Engineer: What surface does this antibody Fv cover on its target, a DUF600 domain-containing protein from Pseudomonadota?

The target sequence: MEEQLRILNELSRILHFSTEIAYNSAHLVYKFNPDEQWYSFSAWYEKNHQNYSPNNFDKISNEAQELCKELHNEMQAHTGGDWRKFVLTLNEKGEAKTQFIYDIQSCMDEFKDD

The starting design: VH: QVQLQESGPGLVKPSETLSLTCTVSGFSVSEANLHWVRQAPGKGLEWLGVISRSMTLAYNTPFTSRLTISVDTSKNQFSLKLSSVTAADTAVYYCARSRKRVFDHWGQGTLVTVSS VL: EIVLTQSPDFQSVTPKEKVTITCRASQSAGKNLHWYQQKPDQSPKLLIKHASELASGIPSRFSGSGSGTDFTLTINSLEAEDAATYYCQQQDRFPITFGQGTKLEIK

Predicted starting complex, target first:
């Protein structure tokens, strides 16, 4: 769908331009569990096995989360995709890779502090 | 010693955005999971959301369209914005730290009243 | 969502007596169930963590037990300062939820 590609291109642009790090990879993850009533969002950049946050996390989290919600609505309404997790990865060349996961999600591992 | 302190306007008009800041000392905001919890007058406690050490967010579903949690590591602060407020959002708002899946430290709380 | 139901909602208690408050979870919370004390106009204070571990600085008259779905907070030999509202809270899974509270008053 044209709208799906527009959303994915905008997400890629936001993720790429939300850092000054010359990253090896950039990552955006959006997931939710409607039965457990939560949504989760994360974005980070990897350089030399170290993780870095976006320059303006507030801006990326607001803009990107709305686009991820729109992407899910668009895919569910027009392509039959009712996924629970979306992963966007950019490489050093700015090439985008997308993954859609349909399995029931948990986010507790992201909040471990062992 | 670990301390959390909420700050922000005590009065917000309906339909506007409630904005609060939690200032943290005794640890870095980047070292812990940081939460917002509220309590309407005479009512129980309600979890709003969390930001992790790795900048992962999770929100309670009723709030996902209105709630933004953010962090400012340079000021050792994290923040709450709740848009389109109504009288139902009148509450004491707490920031809290969790470690090993328990709230071990709370701010003192700040009352926010939504009224014309 | 794990719903936490406390019992009783309210209890008026004579000093030096034993008090038992229960918290029932709609699904297993494992041992990620905690107890807080809240006095009027104060923030919650951690009493018991991970079902049974006494938090730092909390008097030994407080104890907790249980795992899974059934949890108990016990106050042995109640003191006047224990008049407060008590909440159980789970953090086994999101959303994080609290019990509705149990208010203790001193006769």
């Amino acid at each position: 769908m044209e709208e799906q590609l527009r959303i994915l291109n905008e997400l890629s642009r936001i993720l790429h331009f939300s850092t000054e790090i010359a990253y090896n990879s950039a990552h955006l993850v959006y997931k939710f569990n409607p039965d457990e009533q939560w949504y989760s969002f994360s974005a980070w950049y990897e350089k030399n096995h170290q993780n870095y946050s976006p320059n303006n996390f507030d801006k990326i989290s607001n803009e990107a989360q709305e686009l991820c919600k729109e992407l899910h609505n668009e895919m569910q309404a027009h392509t039959g995709g009712d996924w629970r997790k979306f992963v966007l990865t950019l490489n050093e060349k700015g090439e985008a890779k997308t993954q859609f996961i349909y399995d029931i999600q948990s986010c507790m591992d992201e909040f471990k502090d062992d | 010693q670990v301390q959390l302190q909420e700050s922000g306007p005590g009065l917000v008009k309906p339909s506007e955005t409630l904005s609060l800041t939690c200032t943290v000392s005794g640890f870095s905001v980047s070292e812990a999971n940081l939460h917002w919890v509220r309590q309407a007058p005479g009512k129980g406690l309600e979890w709003l959301g969390v930001i992790s050490r790795s900048m992962t967010l999770a929100y309670n579903t009723p709030f996902t369209s209105r709630l933004t949690i953010s962090v400012d590591t340079s000021k050792n602060q994290f923040s709450l914005k709740l848009s389109s407020v109504t009288a139902a959002d009148t509450a004491v708002y707490y920031c809290a730290r969790s470690r090993k899946r328990v709230f071990d430290h709370w701010g003192q709380g700040t009352l926010v009243t939504v009224s014309s | 969502e794990i719903v936490l139901t406390q019992s009783p909602d309210f209890q008026s208690v004579t000093p030096k007596e034993k008090v038992t408050i229960t918290c029932r979870a709609s699904q297993s919370a494992g041992k990620n169930l905690h107890w807080y004390q809240q006095k009027p106009d104060q923030s919650p204070k951690l009493l018991i963590k991970h079902a049974s571990e006494l938090a730092s600085g909390i008097p030994s008259r407080f104890s907790g037990s249980g795992s899974g779905t059934d949890f108990t907070l016990t106050i042995n030999s109640l003191e006047a300062e224990d008049a407060a509202t008590y909440y159980c809270q789970q953090q086994d899974r999101f959303p994080i939820t609290f019990g509705q509270g149990t208010k203790l008053e001193i006769k």

Analyst: It covers a strand from Q37 to S42, the loop before it, and helical patches around F57 and F111. Every structure and binding outcome here is computed, not measured. Binder residues carry VH or VL, and unlabelled ones are the target's. Numbering is sequential along each chain. Each step builds on the best design so far, the parent.

Engineer: We begin with VH R53I, T56V and R99H. VH R53 hydrogen-bonds to the K112 backbone and touches D113, VH T56 lies against S42, E110 and F111, and VH R99 grazes D113. What happens?

Analyst: The calculation disfavors the trio and gives no reliable pose. Losing arginines near acidic D113 may hurt, but the changes cannot be judged separately.

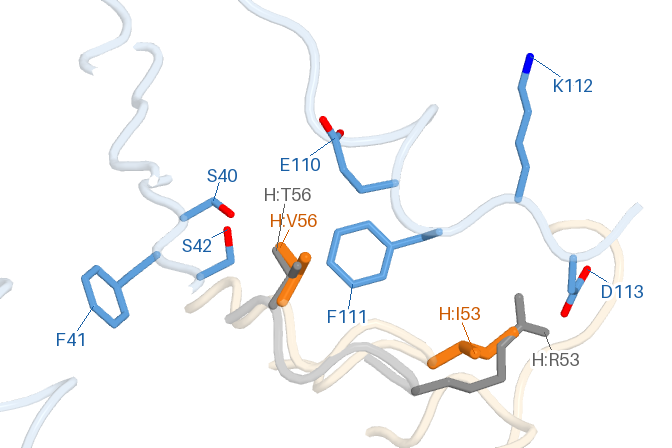
VH T56V and R53I near target S42, E110, F111 and D113, with old side chains gray, new ones orange and target residues blue. The close-ups each come from a single predicted structure, whose polar contacts are dashed; a bond that most other predictions lack is treated as absent in the text.

Engineer: What about VL F94R, in CDR-L3? The phenylalanine rests against W38, C107, M108 and F111.

Analyst: It is disfavored, and the binder's placement becomes uncertain. This hydrophobic patch probably accommodates a charge poorly.

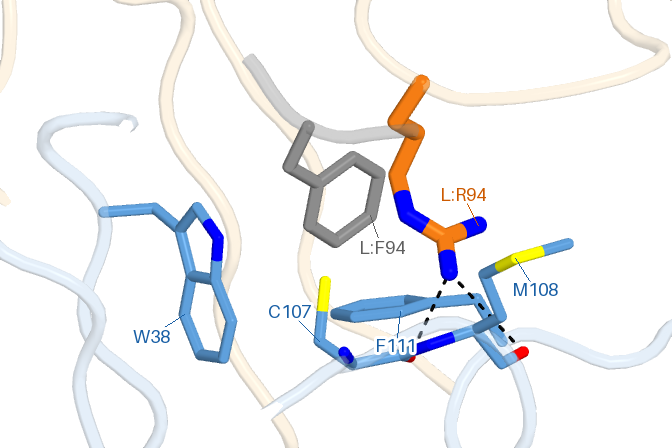
VL F94R beside target W38, C107, M108 and F111.

Engineer: Next come VH K100R with VL F94L and P95S. The lysine's backbone bonds to D113, the phenylalanine covers that patch, and the proline touches E36 and Q37.

Analyst: This set is favored and becomes the parent. VH R100 keeps the backbone bond, VL L94 meets W38, C107 and F111, and VL S95 hydrogen-bonds to the E36 backbone. Adding a polar link while keeping hydrophobic cover may help, though no single change can be credited.

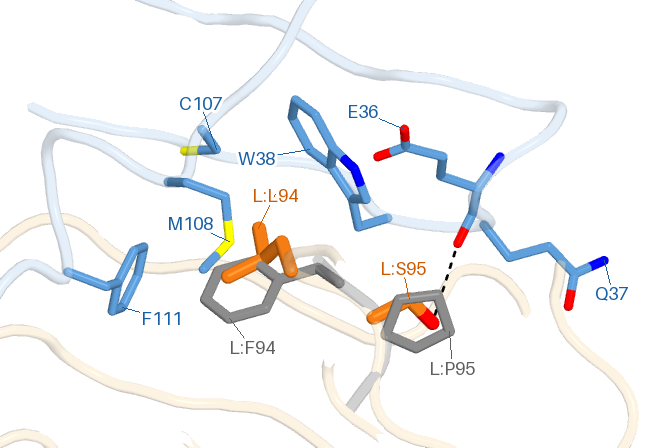
VL F94L and P95S with target E36, Q37, W38 and F111.

Engineer: Neighboring VL R93 leans on E36. How does VL R93Y fare?

Analyst: The calculation strongly disfavors it, leaving no dependable pose. A bulky, neutral ring may suit this acidic spot poorly.

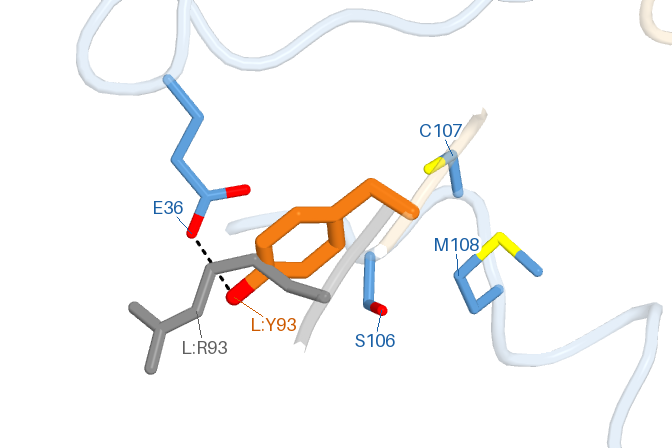
VL R93Y near target E36, C107 and M108.

Engineer: And VL N32Y, in CDR-L1, where the asparagine has no lasting target contact?

Analyst: It is favored and carried forward. The tyrosine makes no consistent contact either, so nothing direct explains the gain. Elsewhere, VH R53 gains a salt bridge to D113, and VL S95 now bonds to E36 backbone to backbone.

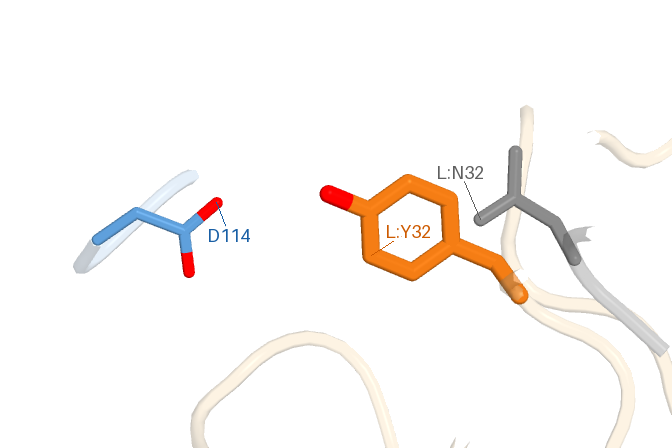
VL N32Y with target D114.

Engineer: Suppose we pair VH R101K with VL S95Y. The CDR-H3 arginine touches M108, and the serine bonds to the backbones of E36 and Q37.

Analyst: That pair is strongly disfavored, with no trustworthy placement. Tyrosine may crowd the target backbone, although the lysine could also contribute.

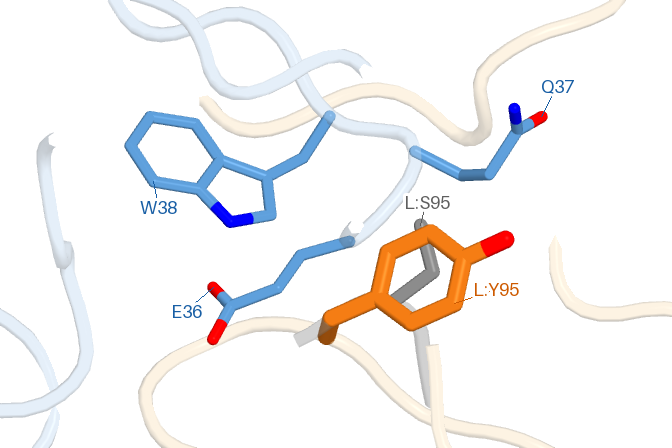
VL S95Y laid onto the parent's pose, beside target E36, Q37 and W38.

Engineer: What does the reversal VL L94F do? The leucine currently contacts W38, C107, M108 and F111.

Analyst: The calculation disfavors it heavily, and no clear pose emerges. Phenylalanine fits here in the starting design, so context seems to matter. Perhaps the ring needs the loop shape set by the original VL P95.

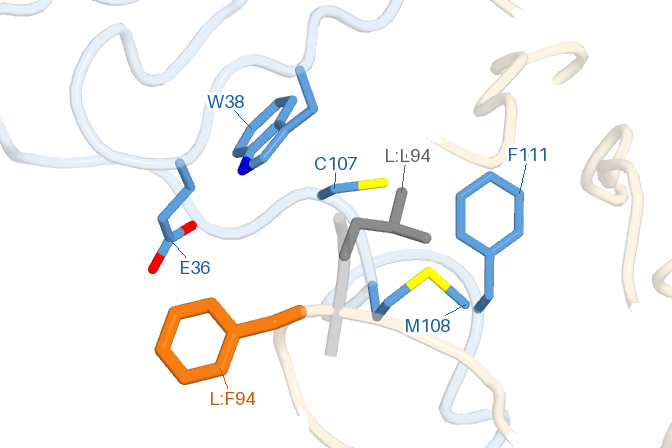
VL L94F among target W38, C107, M108 and F111.

Engineer: In CDR-H2, take VH A58V and Y59F. The alanine touches F111, while the tyrosine pairs backbones with Y39 and hydrogen-bonds to Q65.

Analyst: Together they are favored, and both stay. VH V58 reaches W38 and C107 as well as F111. VH F59 keeps the backbone pairing and rests on Q65. Fuller hydrophobic packing plausibly outweighs the hydrogen bonds lost, including those from VH N33 and VH R53 to the target backbone.

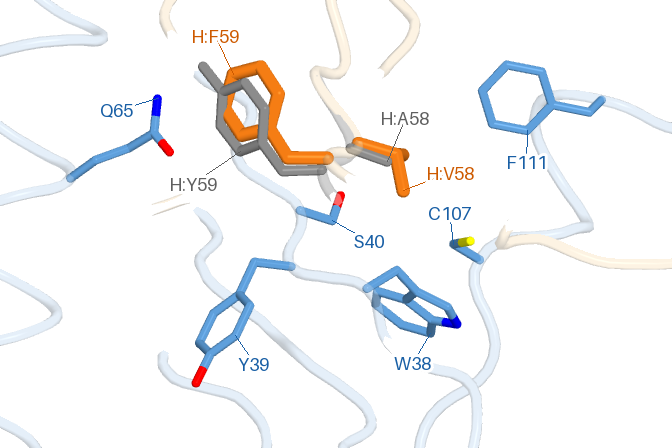
VH A58V and Y59F with target W38, Y39, Q65, C107 and F111.

Engineer: VH T56 now sits against S42 and E110. What comes of VH T56I?

Analyst: The calculation favors it, so it joins the parent. Isoleucine lies against E110, which also gains packing from VH S52 and a bond from the VH S54 backbone. The larger side chain may settle the loop. The similar valine appears earlier only alongside other changes, so it says little against this.

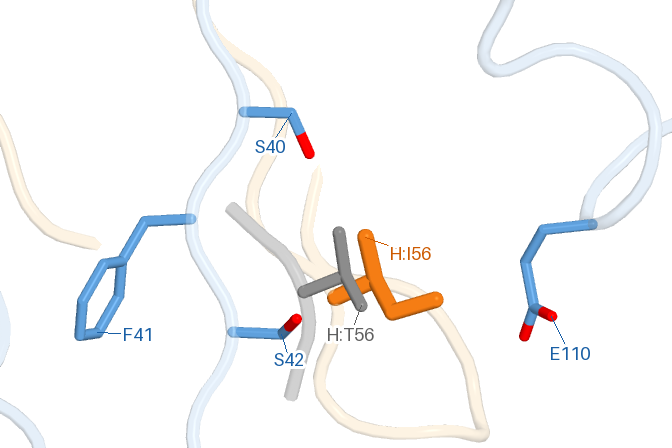
VH T56I beside target S42 and E110.

Engineer: How about VL Q91M, where the CDR-L3 glutamine only brushes M108?

Analyst: It is favored and kept. Methionine reaches F111, although VH V58 loses its contact with that ring. A flexible, nonpolar side chain probably suits the aromatic surface better than an amide.

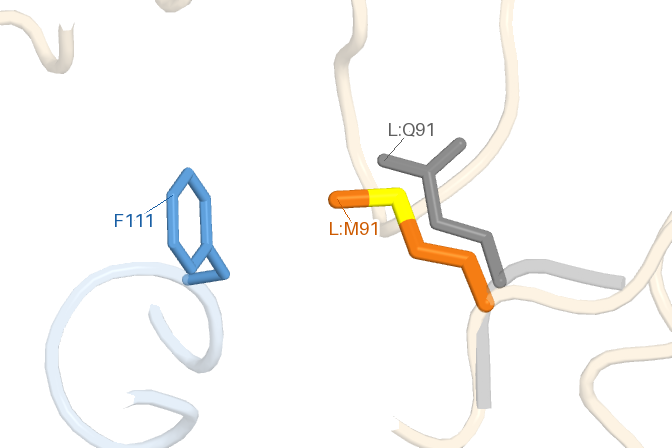
VL Q91M with target F111.

Engineer: Back at the arginine lying against E36, what does VL R93H do?

Analyst: The calculation rates it about level, so the parent stands. Histidine also touches E36, suggesting that a full positive charge is not essential.

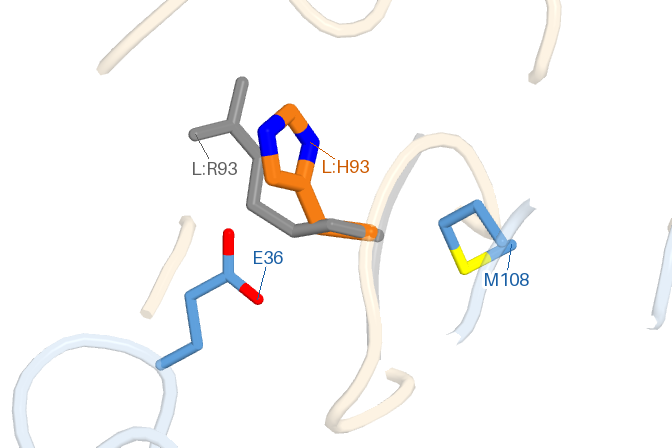
VL R93H near target E36 and M108.

Engineer: VH F59Y restores the hydroxyl on a residue that pairs with Y39 and rests on Q65. Does it matter?

Analyst: It is neither favored nor disfavored, and phenylalanine stays. Both contacts persist, so the hydroxyl looks dispensable. That points to VH A58V as the likelier source of the earlier joint gain.

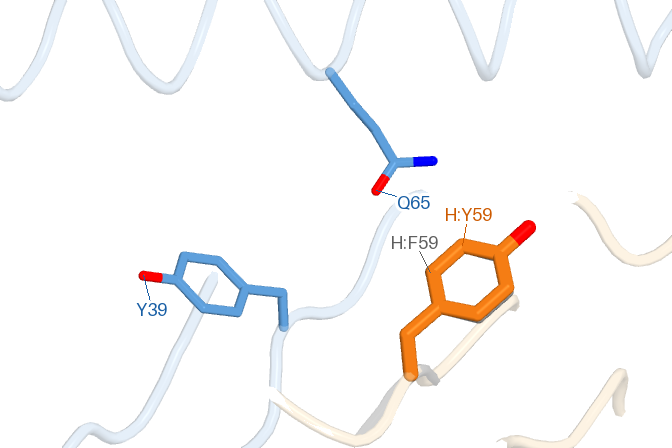
VH F59Y with target Y39 and Q65.

Engineer: Consider VH N33D and R101W with VL L94F. The CDR-H1 asparagine touches F111, the arginine M108 and F111, and the leucine W38, C107 and F111.

Analyst: The combination is strongly disfavored and cannot be placed reliably. All three changes border F111, but VL L94F, already costly alone, might be enough to explain it.

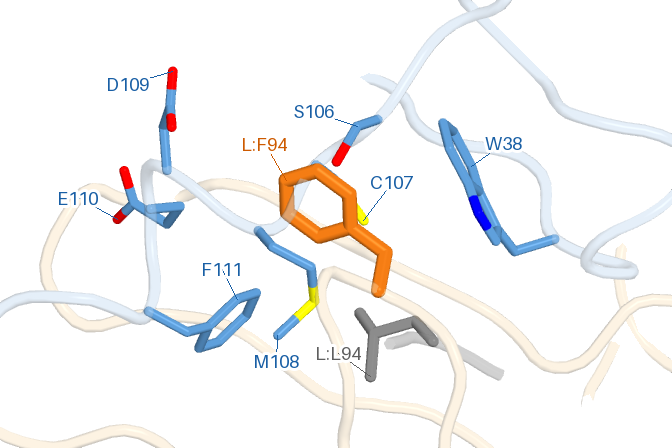
VL L94F laid onto the parent's pose, near target W38, C107 and F111.

Engineer: What about VL S95H alone, replacing the serine bonded to the E36 and Q37 backbones?

Analyst: The calculation sharply disfavors it and finds no convincing pose. With proline and serine accommodated, but neither variant bearing an aromatic ring, space here is probably tight.

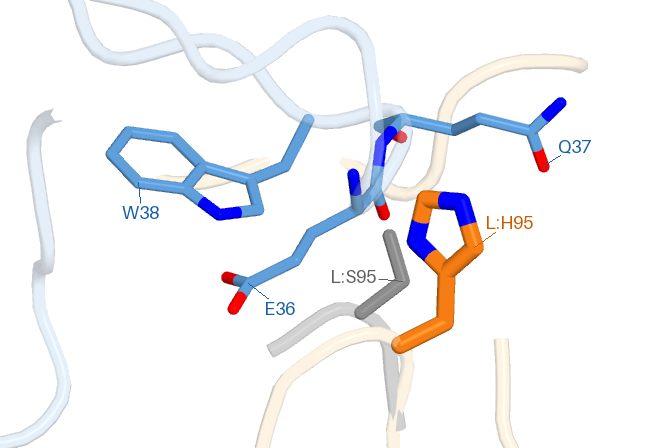
VL S95H beside target E36, Q37 and W38.

Engineer: VL D92 only skims M108. How does VL D92E compare?

Analyst: It comes out about even and is not adopted. Glutamate hardly reaches M108 either, so the extra length seems to add little.

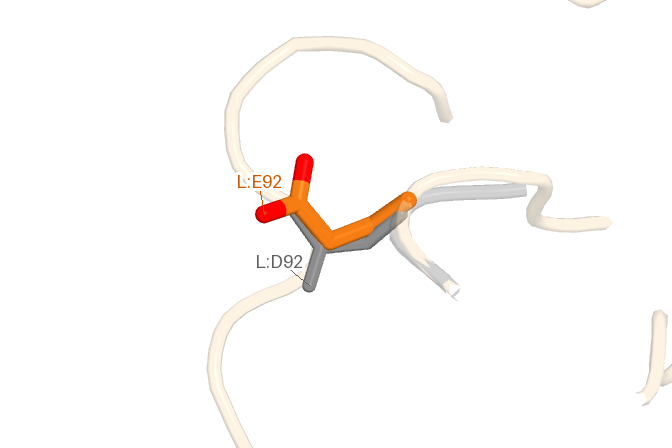
VL D92E, with no target residue close enough to draw.

Engineer: And VH S54R, where the CDR-H2 serine hydrogen-bonds to E110?

Analyst: The calculation has no real preference, so serine remains. Arginine lies along E110 and forms a salt bridge with it, which may simply trade one adequate polar contact for another.

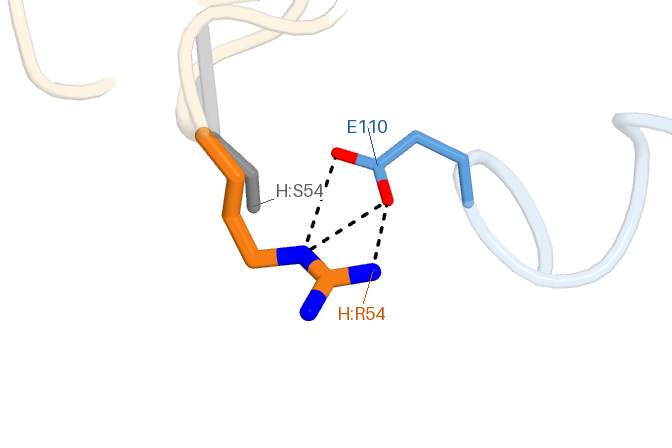
VH S54R with target E110.

Engineer: VL R93G removes the side chain that meets E36. What follows?

Analyst: It is strongly disfavored, with no well-defined pose. Glycine gives up the packing that arginine and histidine share and may loosen the loop. Given the tyrosine result, bulk alone is apparently not enough.

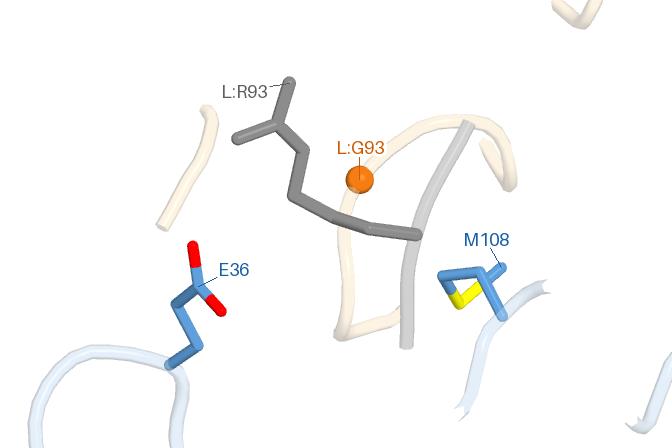
VL R93G near target E36 and M108.

Engineer: Now take VH M55R and V58A with VL L94F. The methionine touches F57, the valine W38 and C107, and the leucine those two plus F111.

Analyst: The calculation heavily disfavors the set, and its placement is unresolved. A charge beside F57 and thinner packing at W38 could both hurt, but neither can be separated from VL L94F.

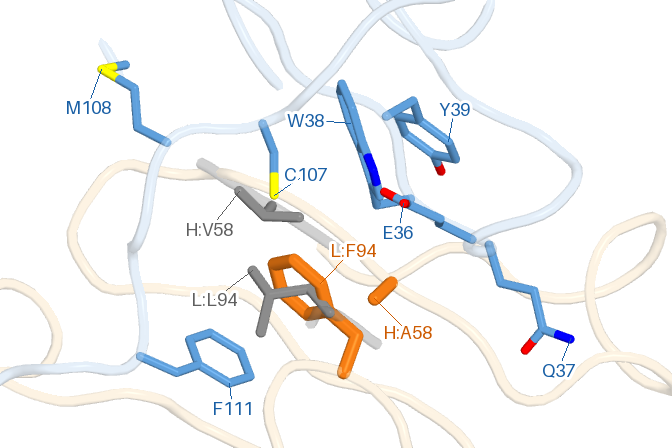
VL L94F and VH V58A with target W38, C107 and F111.

Engineer: Which design comes out best overall?

Analyst: The one carrying VH T56I, A58V, Y59F and K100R with VL N32Y, Q91M, F94L and P95S. It is strongly favored over the start, and its interface is predicted with confidence.

Its sequence: VH: QVQLQESGPGLVKPSETLSLTCTVSGFSVSEANLHWVRQAPGKGLEWLGVISRSMILVFNTPFTSRLTISVDTSKNQFSLKLSSVTAADTAVYYCARSRRRVFDHWGQGTLVTVSS VL: EIVLTQSPDFQSVTPKEKVTITCRASQSAGKYLHWYQQKPDQSPKLLIKHASELASGIPSRFSGSGSGTDFTLTINSLEAEDAATYYCQQMDRLSITFGQGTKLEIK

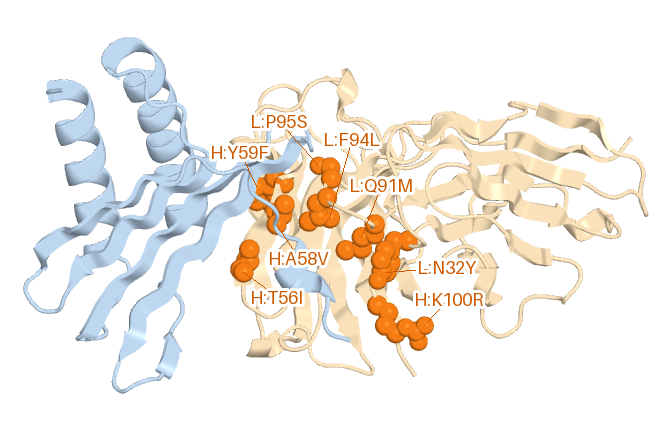
The whole final complex, with the target pale blue, the binder pale orange and side chains that differ from the start as orange spheres.

Engineer: So what does this target want from a binder?

Analyst: The predictions favor backbone pairing along its strand and loop: VH L57 with F41, VH F59 with Y39, VH T61 with Q37, and VL S95 with E36. Beside that, they favor medium-sized nonpolar side chains, with VH V58, VL M91 and VL L94 covering the patch of W38, C107 and F111, and VH I56 against E110. VL 93 does well as arginine or histidine, and VH 59 as phenylalanine or tyrosine.

The modelled interface also uses VH M55 on F57, VH R101 on M108 and F111, and polar framework contacts to D58 and N62, though no step tests these alone.

The predictions argue against arginine at VL 94, phenylalanine there once VL 95 is serine, aromatic rings at VL 95, and glycine or tyrosine at VL 93. They give no clear reward for an added salt bridge to E110, and favor close nonpolar packing that leaves the backbone pairing intact.